# Mutating a nanobody against a DUF1795 domain-containing protein

The target was a DUF1795 domain-containing protein from a candidate division Zixibacteria bacterium.

Target sequence: MVETNNQFVLRLPEGWEDQTAYTFMGPEVNGQRHMLNLVIDRNLSDTDLREFALDRIQPLQDALAGIETLKEEERSLPSGVAAYEWVYKWVPAPGQVIFKKNLYLIIGKQGYTFAATFTKQTFKTIGVEVDRMIESFVPGE

Starting nanobody, numbered sequentially like the target: EVQLVESGGGLVQTGDSLRLSCAASGSMSFIEAEAWFRQAPGKQRELVARVFSSGITGYADFAKVRFTISRDTAKQTVYLQMSSLRPEDTAVYYCAVIGSVGAYWGQGTQVTVSS

Backbone model:
Amino acid sequence: MVETNNQFVLRLPEGWEDQTAYTFMGPEVNGQRHMLNLVIDRNLSDTDLREFALDRIQPLQDALAGIETLKEEERSLPSGVAAYEWVYKWVPAPGQVIFKKNLYLIIGKQGYTFAATFTKQTFKTIGVEVDRMIESFVPGE
Amino acid sequence: EVQLVESGGGLVQTGDSLRLSCAASGSMSFIEAEAWFRQAPGKQRELVARVFSSGITGYADFAKVRFTISRDTAKQTVYLQMSSLRPEDTAVYYCAVIGSVGAYWGQGTQVTVSS
């Protein structure tokens, strides 16, 4: 595994908000490029992990008719960081099955949302690789 | 954060047309689709129409002939053109922006179709 390095500072004028998002590009299998997407919500006013996760899960569940939750639970990462995990299957049309892994965690007042998408074929292969990537998370200084 | 504001609802007569607008402000990463939903009193919220980032659209059965979803990317606005309205179309109409990491919903706009 190779460590990421995102050490920089930008100064934002009043009225500008840091909406930095990350994409970590993975392998292409059967024409499908796999990615791990990460969004950071900075300066949270409420740091309850369950509430943070459910506030992001519920609107998405409401918008994605035909989903089936496969796993939803709070767990600890190897680093000791508490995380909320949501794994689901979505069938937007007959014969189109999509698997998704979302994971939510909070460090200080920053909320992290990880999301990755898989096919039926890659859910238990690349999906395990993505689990390892997320489990390697260590909060920055 | 994305804020969504619906407009264009109101009281109309059976057979009328109406265009709903959903203006987005702010930013959201990893957008996959925009959609219109509706909820009549005492009923579950239901999909009306959806447009994916690819431009592909999908419609509920009741909307296929009478309603059209469209997007103006430059204005960050999604429209629902409704034609031949019927009393059963009476509902609060909501827009949503859907992405891989989350979704945002508007507050809704009331459409009432009288006989």

All structures and changes in binding described here were computed, and none was measured.

## Step 1: R50K, I98R, G99I and G102R

Together, R50K, I98R, G99I and G102R were predicted to destabilize the complex severely. Binder I98 had rested against target A63, while R50, G99 and G102 only grazed the target. The mutant could not be placed with confidence. Bringing charge and bulk into CDR3 beside a largely nonpolar helix face may have been costly, but no single mutation could be blamed.

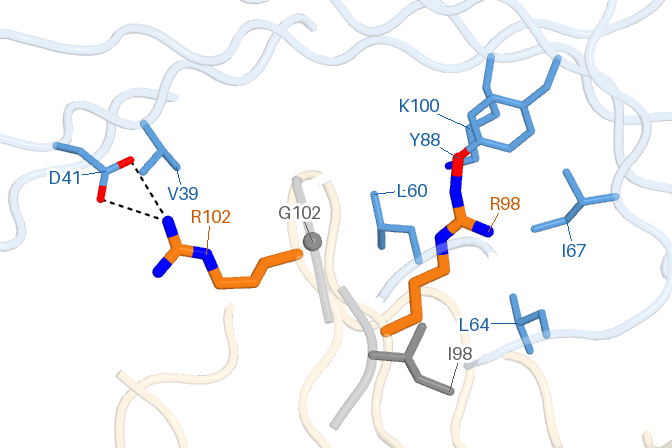
I98R and G102R near target V39, L60, L64 and K100, with old side chains in gray, new ones in orange and target residues in blue. Only one of the repeated predictions is pictured each time, with dashes for its possible hydrogen bonds; the text counts only contacts that most of the models share.

## Step 2: F30Y

The predicted effect of F30Y was negative. In CDR1, the binder's phenylalanine had lain against target A21, N37 and V39, and with tyrosine no reliable binding arrangement emerged. Tyrosine adds only a hydroxyl, which suggested that this site had little room for a polar tip on the ring.

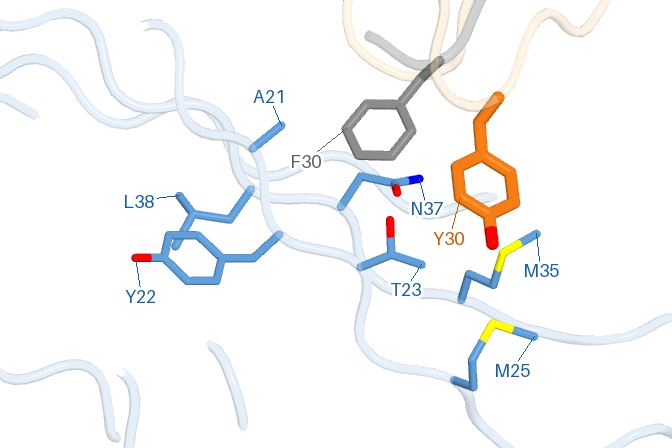
F30Y with target A21, T23, M35 and N37.

## Step 3: F52V

F52V, in CDR2, was predicted to destabilize the complex. Valine still met target W90, as phenylalanine had, but binder W105 lost its packing against target P59 and D62. The short, branched side chain may have let the nanobody settle differently, at a cost elsewhere.

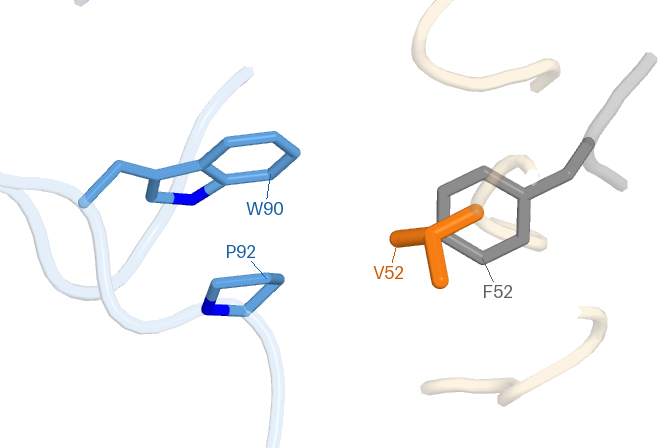
F52V beside target W90 and P92.

## Step 4: F30L

F30L had a strongly negative predicted effect. The ring that had covered target A21, N37 and V39 was gone, and the binder's position became uncertain. Leucine is also hydrophobic, so the flat shape of phenylalanine probably mattered too. The starting sequence remained the best design so far.

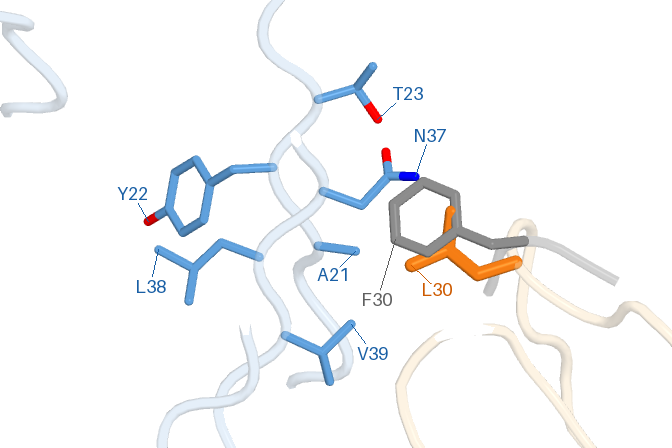
F30L with target A21, N37 and V39.

## Step 5: M28I

M28I was predicted to stabilize the complex and was carried forward. Neither residue at this CDR1 position touched the target consistently, so contacts did not explain the gain. The less flexible isoleucine might have helped shape the loop.

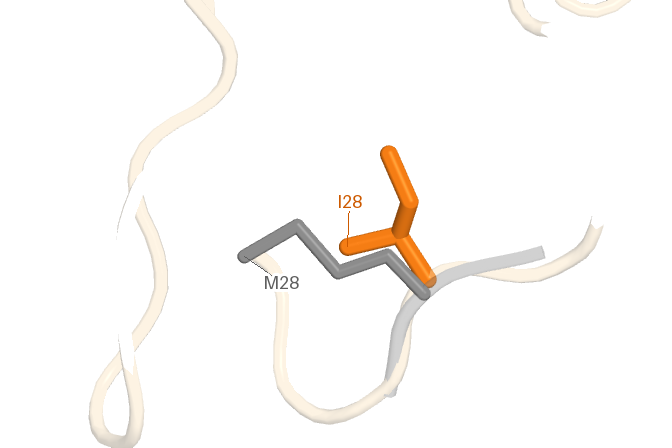
M28I, with no target residue close enough to be drawn.

## Step 6: S29R, F52L, G58V and V101T

The predicted effect of combining S29R, F52L, G58V and V101T was strongly positive, and all four were kept. Binder S29 had only skimmed target A21 and V39, whereas the longer arginine hydrogen-bonded to the backbone of target Q19. Binder T101 preserved valine's packing against target V39 and T113.

In CDR2, F52 had by now been only brushing target W90, and leucine instead settled against target P92. Binder V58 reached target A93, where glycine had made no lasting contact. The binder's unchanged R50 also gained packing against W90 and a hydrogen bond to the P92 backbone. A closer fit to this nonpolar target loop was a plausible explanation, although the step could not divide the credit.

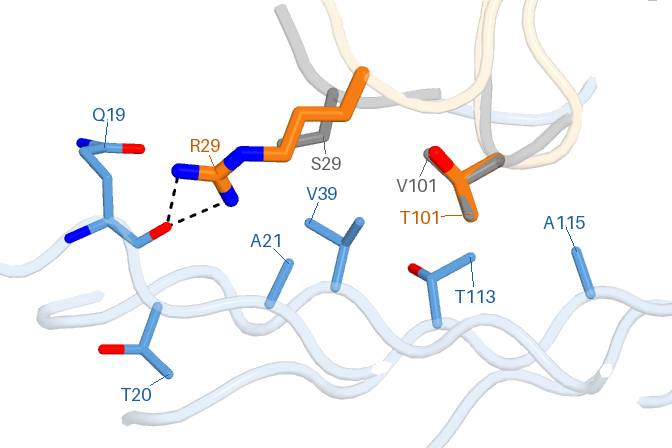
V101T and S29R with target Q19, A21, V39 and T113.

## Step 7: R50K

Made alone, R50K was predicted to destabilize the complex relative to the new best design so far. Lysine retained the packing and backbone hydrogen bond at target P92 but lost the contact with target W90. Arginine's flat guanidinium group can lie against an aromatic ring, which probably made it more useful than positive charge alone.

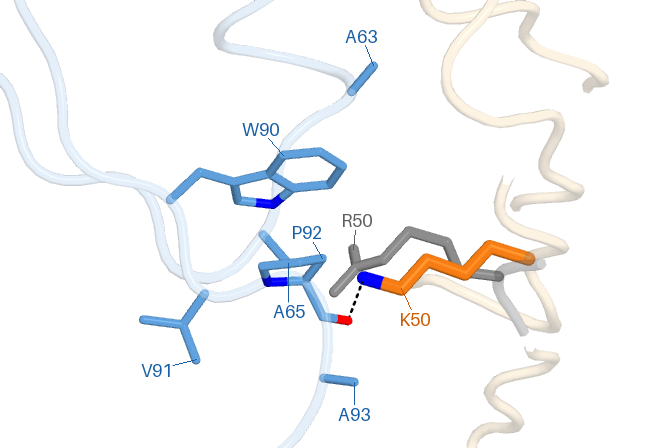
R50K beside target W90, V91 and P92.

## Step 8: F30Y

On this updated background, F30Y again had a negative predicted effect. The ring left target A21, N37 and V39 for T23 and M35. Binder R50 gained a hydrogen bond to the target A65 backbone, and binder T101 reached target A115. However, binder R29 and S100 lost hydrogen bonds to target Q19 and N102, respectively, and binder A103 left target P59. Accommodating the hydroxyl seemed to disturb the wider interface.

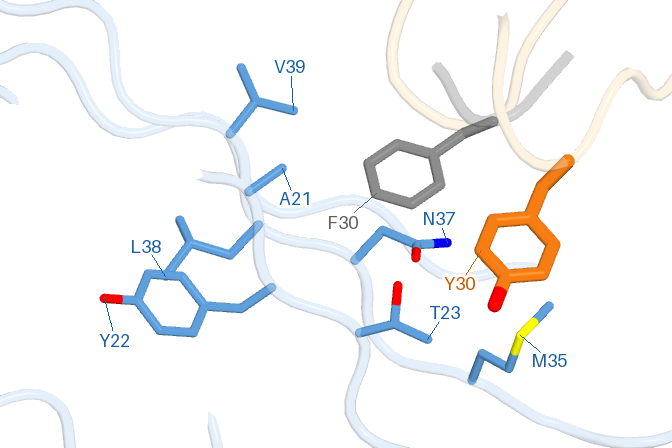
F30Y among target A21, T23, M35, N37 and V39.

## Step 9: G102Y

For G102Y the predicted effect was positive, and the mutant became the best design so far. The CDR3 glycine had scarcely reached target R56 and L60, whereas tyrosine packed against R56 and P59 on the target helix. Aromatic rings pair well with arginine and proline, so tyrosine probably covered useful surface. Binder R50 also gained a hydrogen bond to the target A65 backbone.

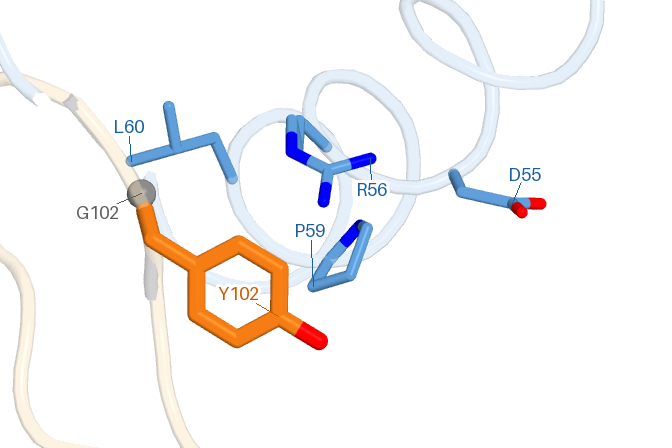
G102Y beside target D55, R56, P59 and L60.

## Step 10: F30L, L52V, I98L and S100G

F30L, L52V, I98L and S100G were together predicted to destabilize the complex. Binder L30 made only glancing contact with target T23 and N37, giving up phenylalanine's packing. Binder V52 still met target P92, and L98 added target W90 to isoleucine's contacts with A63 and L64. Glycine at binder position 100 kept the backbone hydrogen bond to target N102 but lost serine's bond to N37.

Elsewhere, binder R29 left target A21, and binder Y102 left target R56 and P59. The earlier single mutations made positions 30 and 52 suspects, without isolating either here.

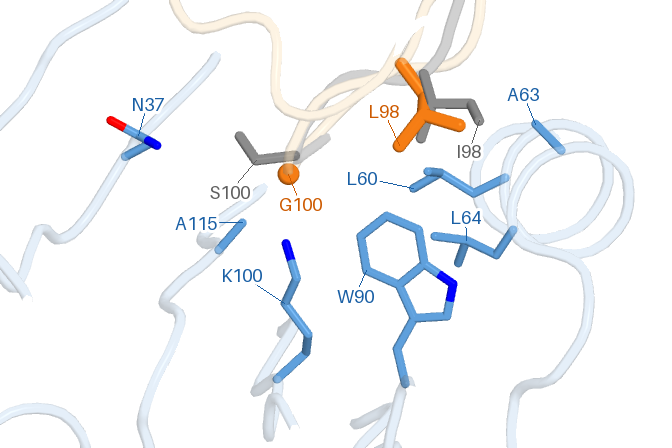
I98L and S100G with target N37, A63, L64 and W90.

## Step 11: I56L

I56L was predicted to be roughly neutral and was not kept. In CDR2, leucine packed against target A93 and Q96, which isoleucine had only brushed, while binder R50 lost its hydrogen bond to the target A65 backbone. These changes may have offset each other, or both may have mattered little.

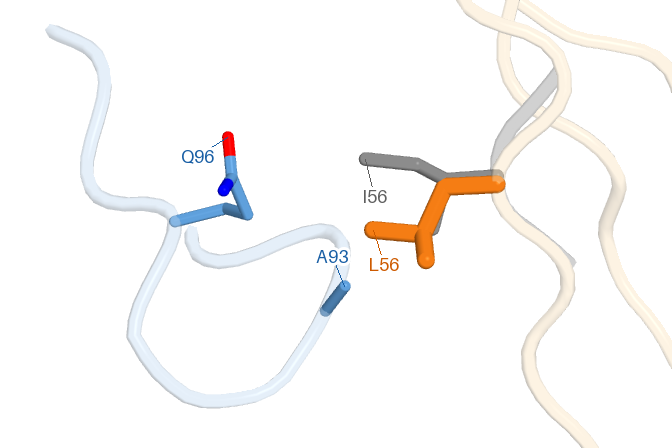
I56L beside target A93 and Q96.

## Step 12: A96W

A96W was predicted to destabilize the complex greatly. The binder's alanine had hardly touched target A63, whereas tryptophan hydrogen-bonded to its backbone and packed against target A63, L64 and W90. Binder F30 and I98 also picked up target T23 and W90, respectively.

In exchange, binder F30 lost target V39, framework residue F37 lost target A63, and binder R50 lost its bond to the target A65 backbone. The large ring probably crowded the interface and displaced better-fitting neighbors.

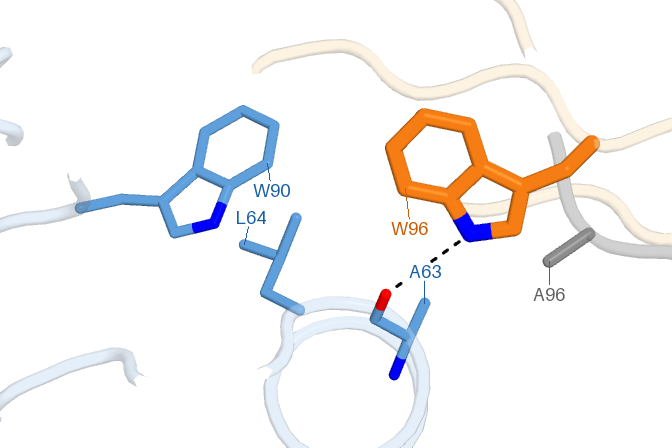
A96W with target A63, L64 and W90.

## Step 13: V58G

Reverting a step 6 mutation with V58G had a negative predicted effect. Glycine lost valine's packing against target A93, and a new hydrogen bond from binder R29 to target Q19 did not compensate. This isolated V58 as useful, probably because it supplied a small nonpolar surface to the target loop.

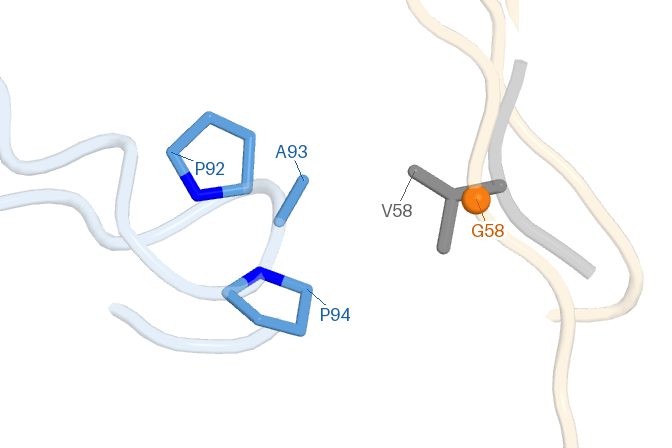
V58G near target P92, A93 and P94.

## Step 14: S100K

S100K left the predicted stability essentially unchanged and was set aside. Like serine, the binder's lysine hydrogen-bonded to target N37, but the backbone bond to target N102 disappeared. Binder R29 gained a bond to the target T20 backbone and packing against target V39. The position appeared to tolerate polar side chains of quite different lengths.

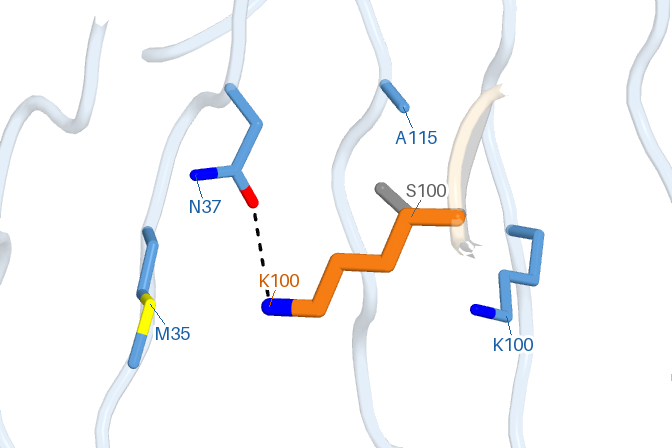
Binder mutation S100K with target M35, N37, K100 and A115.

## Step 15: A33P

The predicted effect of A33P was strongly negative. This CDR1 alanine had only lightly touched target W90, yet with proline no dependable arrangement of the complex was found. Proline restricts the backbone and removes its amide hydrogen, so it may have distorted the stretch carrying binder F30 and E32.

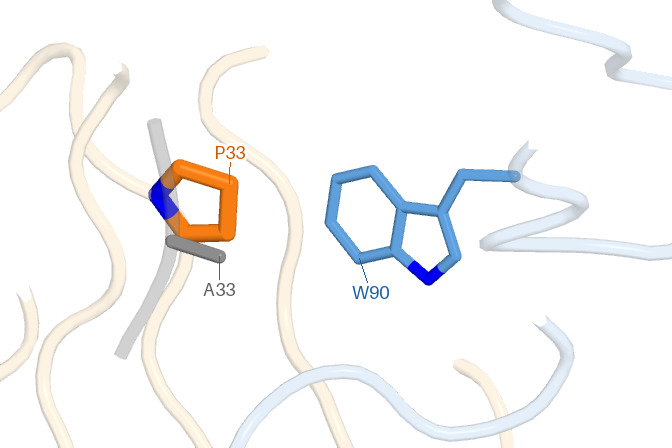
A33P near target W90.

## Step 16: R29S

Reversing S29R with R29S made little predicted difference, and arginine stayed. In the best design so far, binder R29 packed against target A21, which serine only grazed. Arginine's contacts had shifted from step to step, consistent with a minor role.

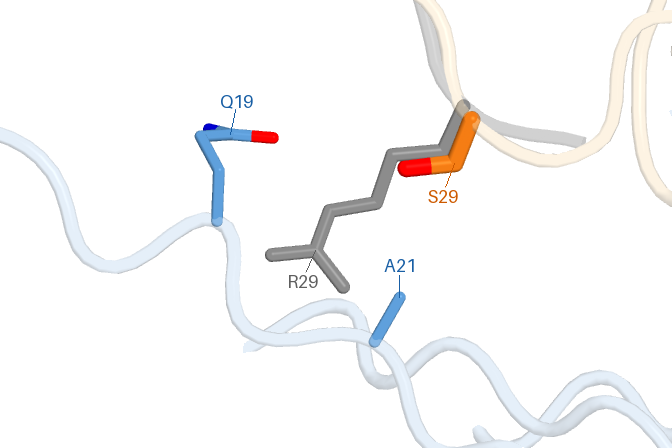
R29S beside target Q19 and A21.

## The overall best design

The best design came from step 9 and carried M28I, S29R, F52L, G58V, V101T and G102Y. It was predicted to form a much more stable complex than the starting nanobody, with a confidently modelled interface.

Final sequence: EVQLVESGGGLVQTGDSLRLSCAASGSIRFIEAEAWFRQAPGKQRELVARVLSSGITVYADFAKVRFTISRDTAKQTVYLQMSSLRPEDTAVYYCAVIGSTYAYWGQGTQVTVSS

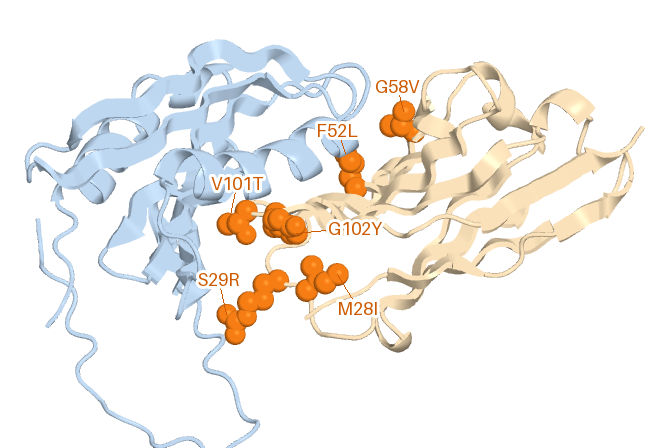
The whole final complex, with the target in pale blue, the binder in pale orange and side chains that differ from the start as orange spheres.

## What this target wants from a binder

On the target's strands and adjoining A21, the predictions favored phenylalanine at binder position 30, covering A21, N37 and V39. Binder S100 supplied hydrogen bonds, T101 met target V39 and T113, and E32 formed a salt bridge with target K100, although E32 was never varied.

Along the target helix from R56 to L64, the favored design presented nonpolar and aromatic side chains: binder F37, I98, A103, W105 and Y102, which outperformed glycine. Around target W90 to A93, the predictions favored arginine at binder position 50 and valine at 58, with leucine at 52 retained but never tested alone. Away from the target, they preferred isoleucine to methionine at binder position 28, while positions 29, 56 and 100 tolerated the single swaps tried.

The predictions argued against tyrosine or leucine at binder position 30, lysine at 50, valine at 52, glycine at 58, proline at 33 and tryptophan at 96. Added bulk was favored where it extended the interface without displacing the contacts already there.